# Design review: a minibinder against a bacterial RelE family toxin

Target, the RelE family toxin of a toxin-antitoxin system: MPRLEFSDRFADDLSRVTSCKVEANIYAALDNVEAFGEFGSRLIPDSILRVFGEGVRKMVVSPFGLIYTYYPEKDLVAIEALIGWRTAR

Starting binder, 63 residues: QMSFAEIAEKAKQAPDNFDAFAELLQQAYDVMDELFNEGEDVSDYLDTFFELFDILKKLYKSQ

Backbone model:
């Protein structure tokens, strides 16, 4: 089972979430990517790919996209950011 | 193309087969992801999606 690592950027992003429901959904999404890191979408805007690299994936947690990279060779899911999707366009 | 609700309902009726369920869940996620990228509010779909994902994890353990 992969381990999760959390970037300082993600910790900062999470600190600005104000909805208890959205926060709960984010924790559920983290559990899911921990179990199945390959599941998330690879349909990522170029602006995000430029910052985080071409290997990133997105898990939808409305209104955010949870940005992460799965390293199967390291048994690792690196949680990179939580991005408001309107600004990512 | 099937709607998110149609795929989710089909997945709930699927037998205890991890590969078949995973395929339906991926289809449901792709529909939700597309709607989200278009700016749609997918909050209600997320609740159902998390429910289905829990089933996927249980099927994996019993595989």
């Amino acid at each position: 089972m992969p381990r999760l690592e959390f970037s300082d950027r993600f910790a900062d992003d999470l600190s600005r979430v104000t909805s208890c429901k959205v926060e709960a959904n984010i924790y559920a999404a983290l559990d899911n990517v921990e179990a199945f890191g390959e599941f998330g979408s690879r349909l990522i805007p170029d602006s995000i790919l430029r910052v985080f690299g071409e290997g990133v994936r997105k898990m939808v947690v409305s209104p955010f996209g949870l940005i992460y990279t799965y390293y199967p060779e390291k048994d690792l899911v690196a949680i990179e950011a939580l991005i408001g999707w309107r600004t990512a366009r | 193309q099937m709607s998110f609700a149609e795929i989710a309902e089909k997945a709930k009726q699927a037998p205890d087969n991890f590969d078949a369920f995973a395929e339906l869940l991926q289809q449901a996620y792709d529909v939700m992801d597309e709607l989200f990228n278009e700016g749609e509010d997918v909050s209600d779909y997320l609740d159902t999606f998390f429910e289905l994902f829990d089933i996927l994890k249980k099927l994996y353990k019993s595989q």

The site has two neighbouring hydrophobic patches. Target Phe36 and Phe39 meet side chains from binder helices 2 and 3, while the target stretch from Val60 to Phe64, with Trp85, receives the binder's own Phe36. Target Lys21, Asn32, Ser41 and Lys58 supply polar partners. All structures and outcomes here are computed from predicted interfaces, not measured.

## D19P, A22K and Y60R

In the D19P/A22K/Y60R mutant, predicted binding is stronger than in the starting design. Ala22 on binder helix 2 has no steady contact, whereas Lys22 lies against target Phe36 and forms a salt bridge with target Glu38. On helix 3, Arg60 keeps the tyrosine's contact with target Phe36 and adds a hydrogen bond to the backbone of target Ala35.

Both new side chains offer a nonpolar stem and a charged tip, which plausibly suits the rim of an aromatic patch. Binder position 19 stays off the target. No replacement is tested alone, and all three are carried forward in the parent sequence, the design on which subsequent mutants are built.

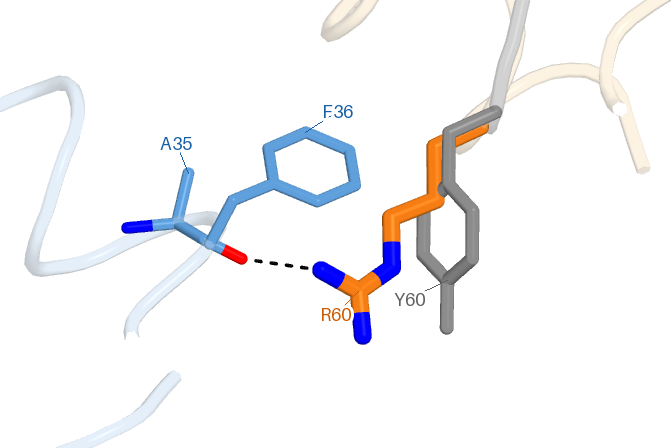
Y60R beside target Ala35 and Phe36, with the old side chain gray, the new one orange and target residues blue. Here and below, any dashes link polar atoms that lie close in one sampled model; the text counts only contacts that most of the models share.

## V42T, F53W and R60K

Per the model, V42T, F53W and R60K together sharply lower affinity. Phe53 on binder helix 3 touches target Asn32, Phe36 and Phe39. Trp53 reaches target Ala35 and hydrogen-bonds to Asp31, but leaves Phe39. Binder Lys57 also loses its contacts, suggesting that the larger ring disturbs its neighbours. Lys60 lacks the arginine's backbone hydrogen bond, and binder loop position 42 remains peripheral. The parent sequence is kept.

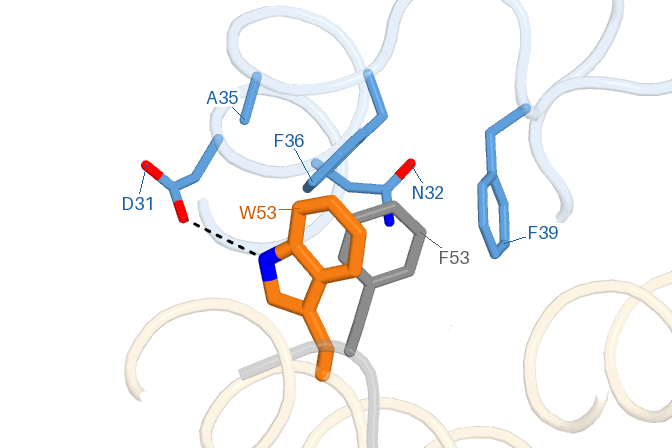
F53W with target Asp31, Asn32, Ala35, Phe36 and Phe39.

## Y45D

For Y45D, predicted affinity is essentially flat. Neither side chain at this helix 3 position has a lasting contact with the target, which probably explains why such different chemistry matters so little. The replacement is not adopted.

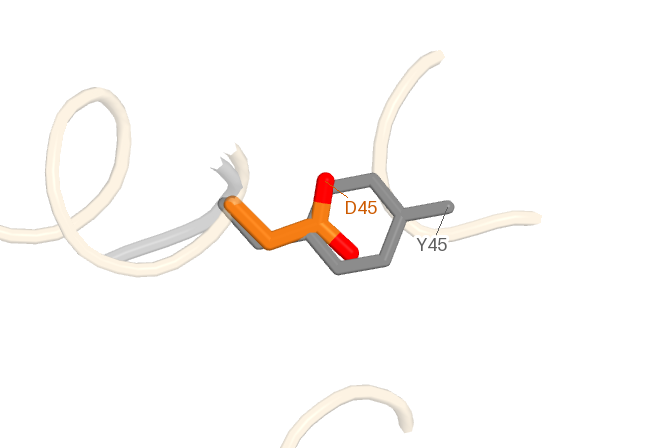
Y45D, with no target residue near enough to be drawn.

## L25F, V42A and L56I

The predicted affinity of the L25F/V42A/L56I mutant trails that of the parent sequence. On helix 2, Phe25 adds target Phe36 to the leucine's contact with Phe39. The Ala42 backbone hydrogen-bonds to target Ser62, and Ile56 still meets target Phe36. Among the losses, however, are binder Lys22's salt bridge and binder Phe18's contact with target Phe36. The added ring may rearrange an already occupied patch. The parent sequence stands.

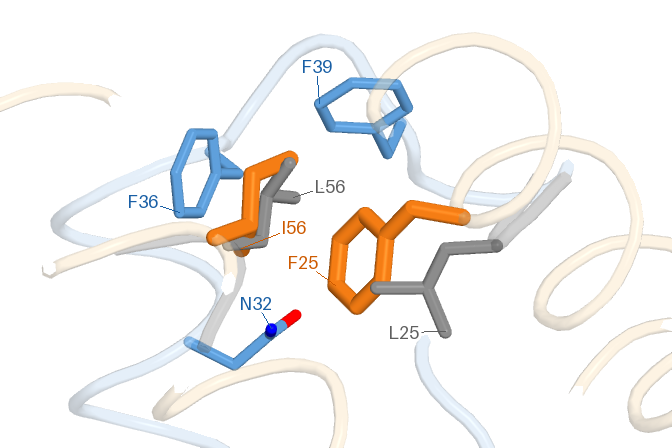
L25F and L56I with target Asn32, Phe36 and Phe39.

## Y29W, F36I and N37P

In the Y29W/F36I/N37P mutant, modelled binding is far weaker, and the binder cannot be placed reliably. In the parent sequence, Tyr29 lies across target residues 39 to 41, Met59 and Val60, and hydrogen-bonds to the backbone of target Lys58 and Val60. Binder Phe36 covers the Val60 patch, while Asn37 hydrogen-bonds to target Lys58 and Trp85.

Tryptophan lacks the tyrosine hydroxyl, isoleucine lacks a flat ring, and proline removes the amide and can distort a helix. Any of these helix 2 replacements could be responsible, and none is kept.

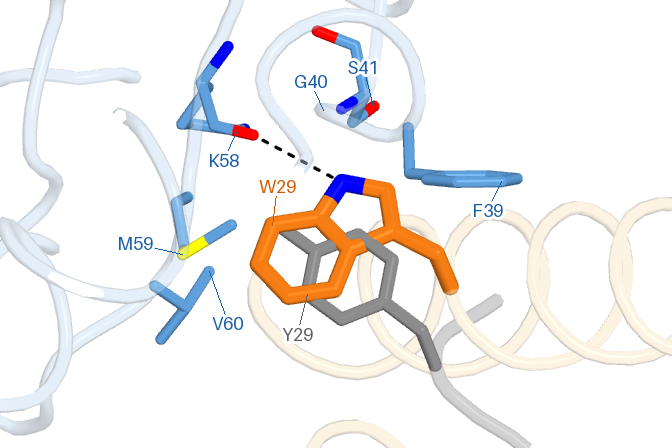
Y29W with target Phe39, Gly40, Ser41, Lys58, Met59 and Val60.

## F49M and F50Y

According to the model, F49M with F50Y probably lowers affinity. Phe49 on helix 3 rests against target Phe39 and Met59, whereas Met49 finds no steady partner. Tyr50 gains a hydrogen bond to the backbone of target Asn25 but drops the phenylalanine's contact with target Ala29. Lost packing may outweigh the new bond. The parent sequence is unchanged.

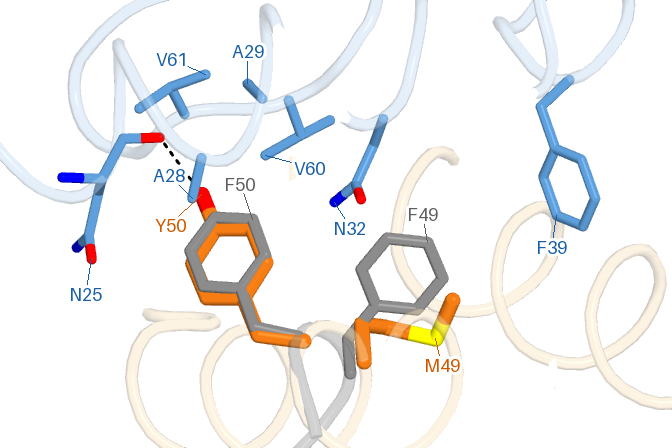
F49M and F50Y with target residues including Asn25, Ala28, Ala29 and Phe39.

## L46I and L56F

With L46I and L56F, predicted affinity goes down. Leu46 on helix 3 sits against target Val61, while Ile46, which branches closer to the backbone, only grazes the target. Phe56 still touches target Phe36, but binder Phe18 and Lys57 no longer do, perhaps through crowding. Neither replacement is retained.

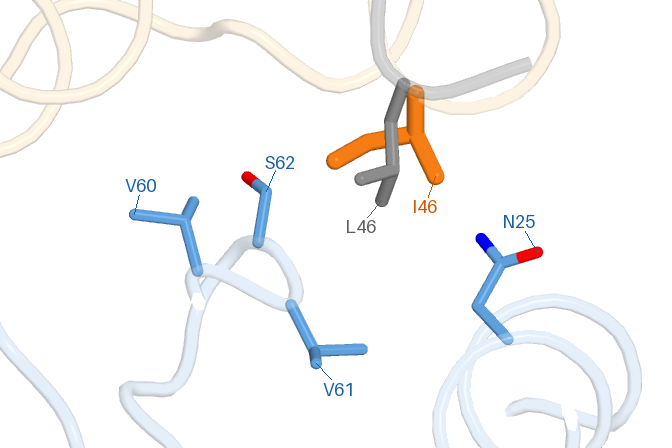
L46I with target Asn25, Val60, Val61 and Ser62.

## F36I and L56K

The affinity computed for F36I with L56K falls far below that of the parent sequence, and no dependable complex emerges. Isoleucine presumably cannot span the surface from target Val60 to Trp85 as binder Phe36 does. Lys56 puts a charge where leucine meets the ring of target Phe36. Both patches are altered at once, so the cause is unresolved, and the mutant is set aside.

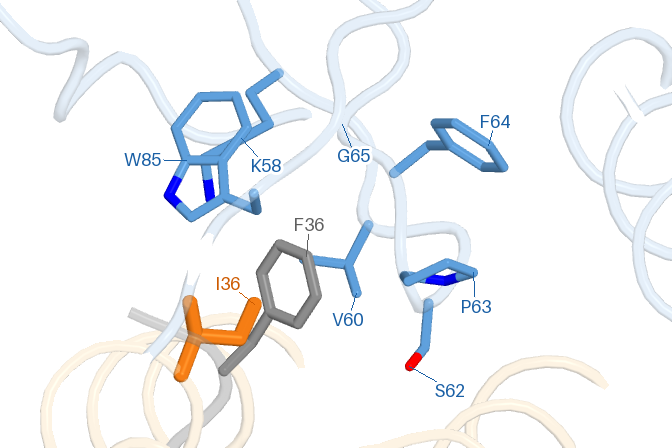
F36I laid onto the parent sequence's pose, near target Val60, Ser62, Pro63, Phe64 and Trp85.

## N37D and I55T

In the N37D/I55T mutant, predicted binding is about as strong as in the parent sequence. Asp37 keeps the hydrogen bond to target Trp85 and turns the one to target Lys58 into a salt bridge. The cost of stripping water from a carboxylate may offset the added attraction. Position 55 on helix 3 has no steady contact in either form. The parent sequence stays.

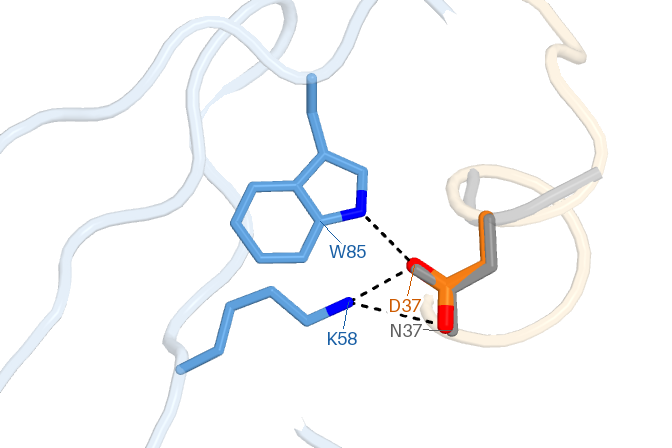
N37D with target Lys58 and Trp85.

## F18Y and F53M

Per the model, F18Y with F53M probably boosts affinity. Met53 retains the phenylalanine's contacts with target Asn32, Phe36 and Phe39, while Tyr18 on helix 2 only skims target Phe36, which Phe18 rests against. The new contacts come from neighbours: binder Lys22 and Leu56 reach target Phe39, and Lys57 settles against target Asn32. Flexible methionine may let the helices seat more closely, although its effect is not separated from that of Tyr18. Both replacements enter the parent sequence.

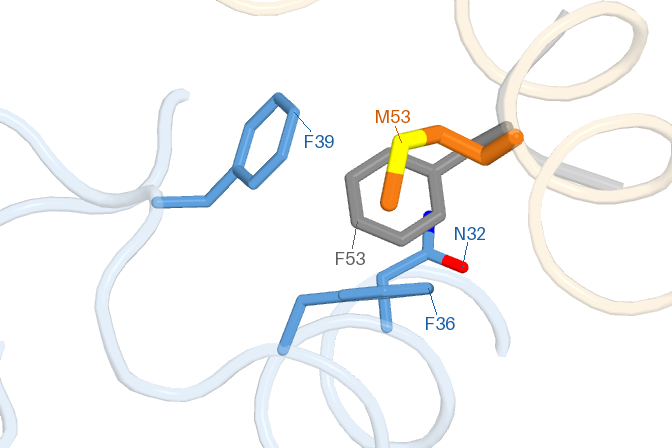
F53M with target Asn32, Phe36 and Phe39.

## F36Y and R60Y

For F36Y with R60Y, predicted affinity is down. Binder Tyr36 keeps the ring's contacts and adds hydrogen bonds to the backbone of target Pro63 and Phe64. Tyr60, however, loses the arginine's hold on target Ala35 and merely brushes target Phe36. That loss is a plausible cause, but the new hydroxyl at position 36 may carry its own cost. Neither replacement is kept.

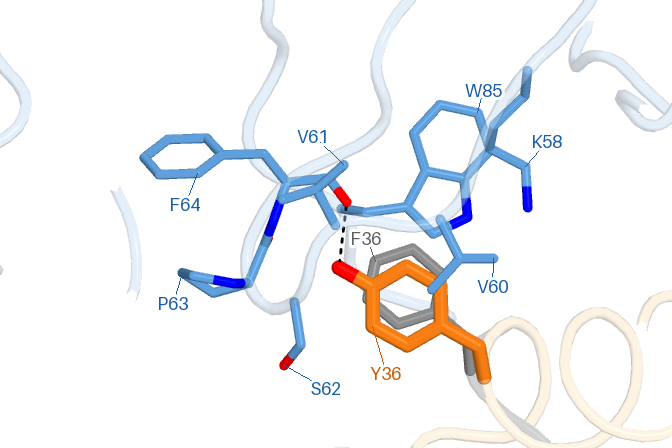
F36Y with target Lys58, Val60 to Phe64, and Trp85.

## K22M and F36Y

The modelled affinity of the K22M/F36Y mutant trails that of the parent sequence by a wide margin. Met22 preserves the contacts with target Phe36 and Phe39 but cannot form the salt bridge to Glu38, suggesting that the lysine's charge matters. Binder Tyr36 again makes its backbone hydrogen bonds, and again the mutant fares worse, so extra bonds alone are a poor guide. The parent sequence is retained.

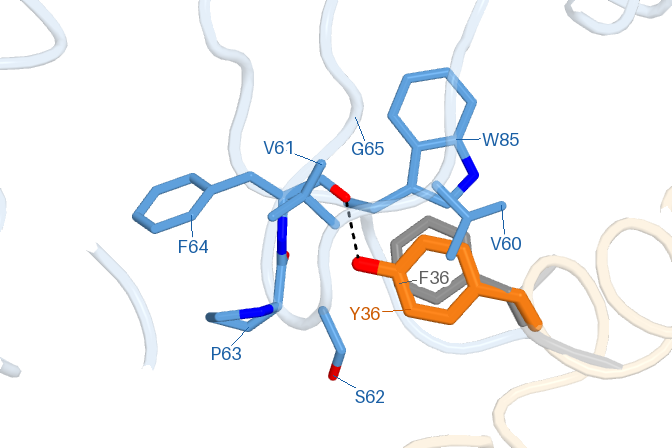
F36Y with target Val60 to Gly65 and Trp85.

## D33K and L56Y

In the D33K/L56Y mutant, expected binding is far weaker, with no trustworthy placement of the binder. Asp33 on helix 2 normally hydrogen-bonds to target Ser41, pairs with Lys58 and touches Val60. A lysine here would face a like charge, while Tyr56 may crowd target Phe36 and Phe39. Both explanations are inferred from the parent sequence, which remains in place.

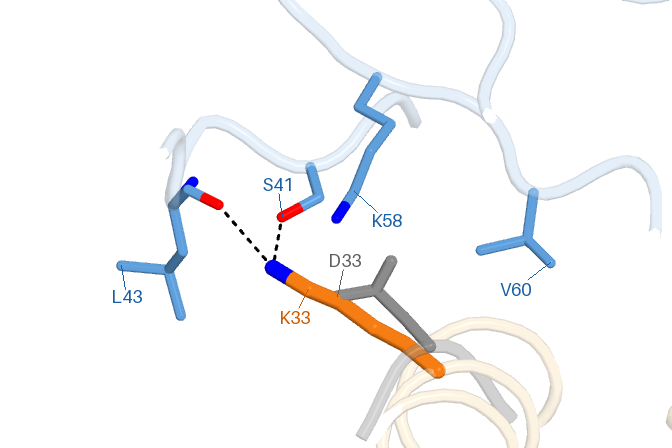
D33K with target Ser41, Leu43, Lys58 and Val60.

## P19D, K22A and R60E

The model indicates that P19D, K22A and R60E greatly lower affinity. Ala22 loses the salt bridge to target Glu38 and nearly all contact with the aromatic patch. Glu60 still touches target Phe36 but cannot donate the arginine's hydrogen bond to Ala35. Binder position 19 remains off the interface. The result fits a preference for long, basic side chains at this rim, and the mutant is dropped.

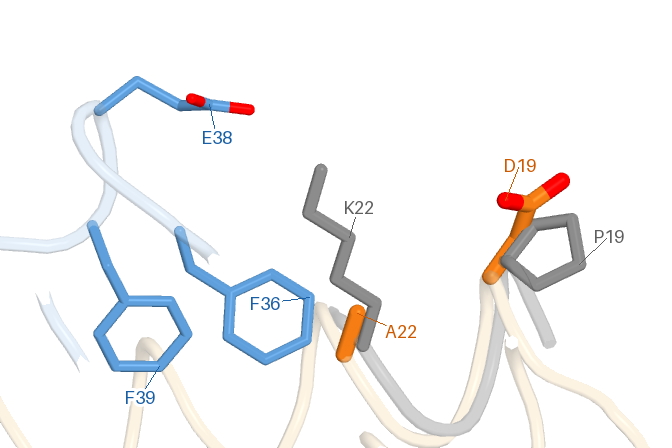
K22A and P19D with target Phe36, Glu38 and Phe39.

## L25F and D33W

With L25F and D33W, predicted affinity drops steeply and the binding arrangement becomes uncertain. Trp33 substitutes a bulky ring for the small carboxylate that engages target Ser41 and Lys58. Phe25 enlarges the leucine that meets target Phe39 and may add to the harm. Neither is carried forward.

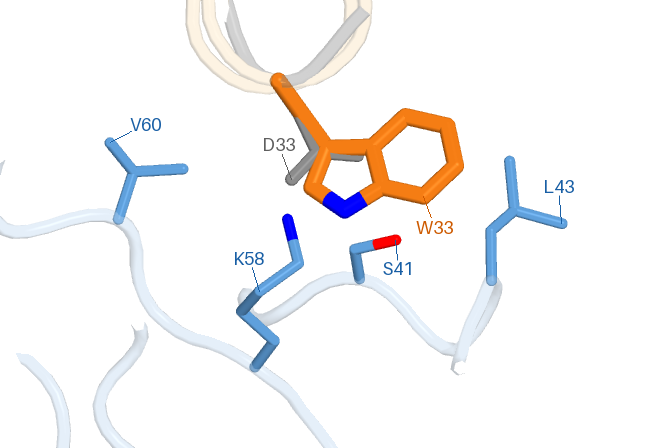
D33W laid onto the parent sequence's pose, with target Ser41, Leu43, Lys58 and Val60.

## F50N

The predicted affinity conferred by F50N exceeds that of the parent sequence. Phe50 on helix 3 lies against Asn25, Ala28 and Ala29 of a target helix. Asn50 gives up those contacts and hydrogen-bonds to target Asn32. A small amide appears to suit this partly polar surface better than a ring does, consistent with the Tyr50 mutant. As the only replacement, F50N accounts for the gain, and it is kept.

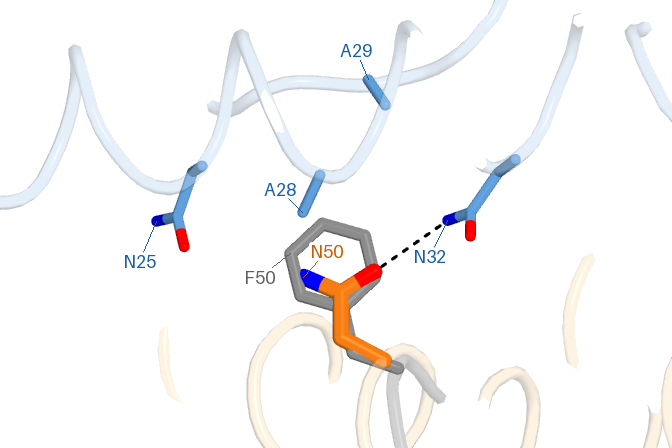
F50N with target Asn25, Ala28, Ala29 and Asn32.

## F18Y, D19P, A22K, F50N, F53M and Y60R combined

The best design carries these six replacements and is predicted to bind far more strongly than the starting binder.

Final sequence: QMSFAEIAEKAKQAPDNYPAFKELLQQAYDVMDELFNEGEDVSDYLDTFNELMDILKKLRKSQ

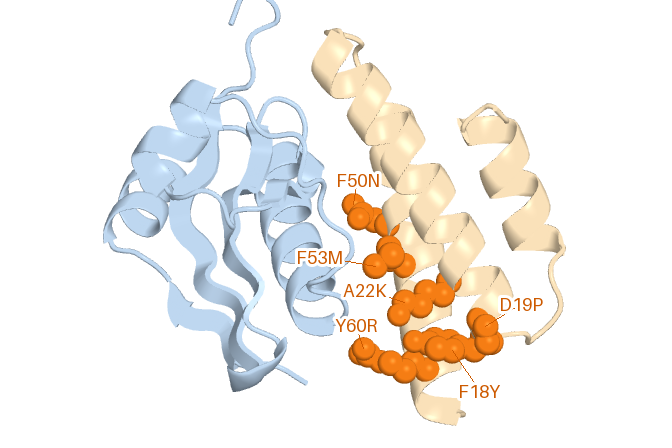
The final complex, with the target pale blue, the binder pale orange and side chains that differ from the start as orange spheres.

## What the predictions favor

On binder helix 2, the predictions favor keeping Tyr29 for its ring and its hydrogen bonds to the target backbone, Asp33 for target Ser41 and Lys58, and Phe36 for the Val60 patch. Position 37 appears to accept asparagine or aspartate.

Around target Phe36 and Phe39, they favor moderately sized nonpolar side chains (binder Leu25, Met53 and Leu56) alongside Phe49, edged by long, basic Lys22, Lys57 and Arg60. Binder Leu46 covers target Val61, and position 50 does best with a small amide facing target Asn32. Apart from Asn50, these preferences rest on contacts and grouped replacements.

The predictions argue against larger rings at binder positions 25, 53 and 56, positive charge or bulk at 33, isoleucine or tyrosine at 36, and removing the positive charge at 22 or 60. They also counsel against gaining a new hydrogen bond at the expense of a neighbour's contacts.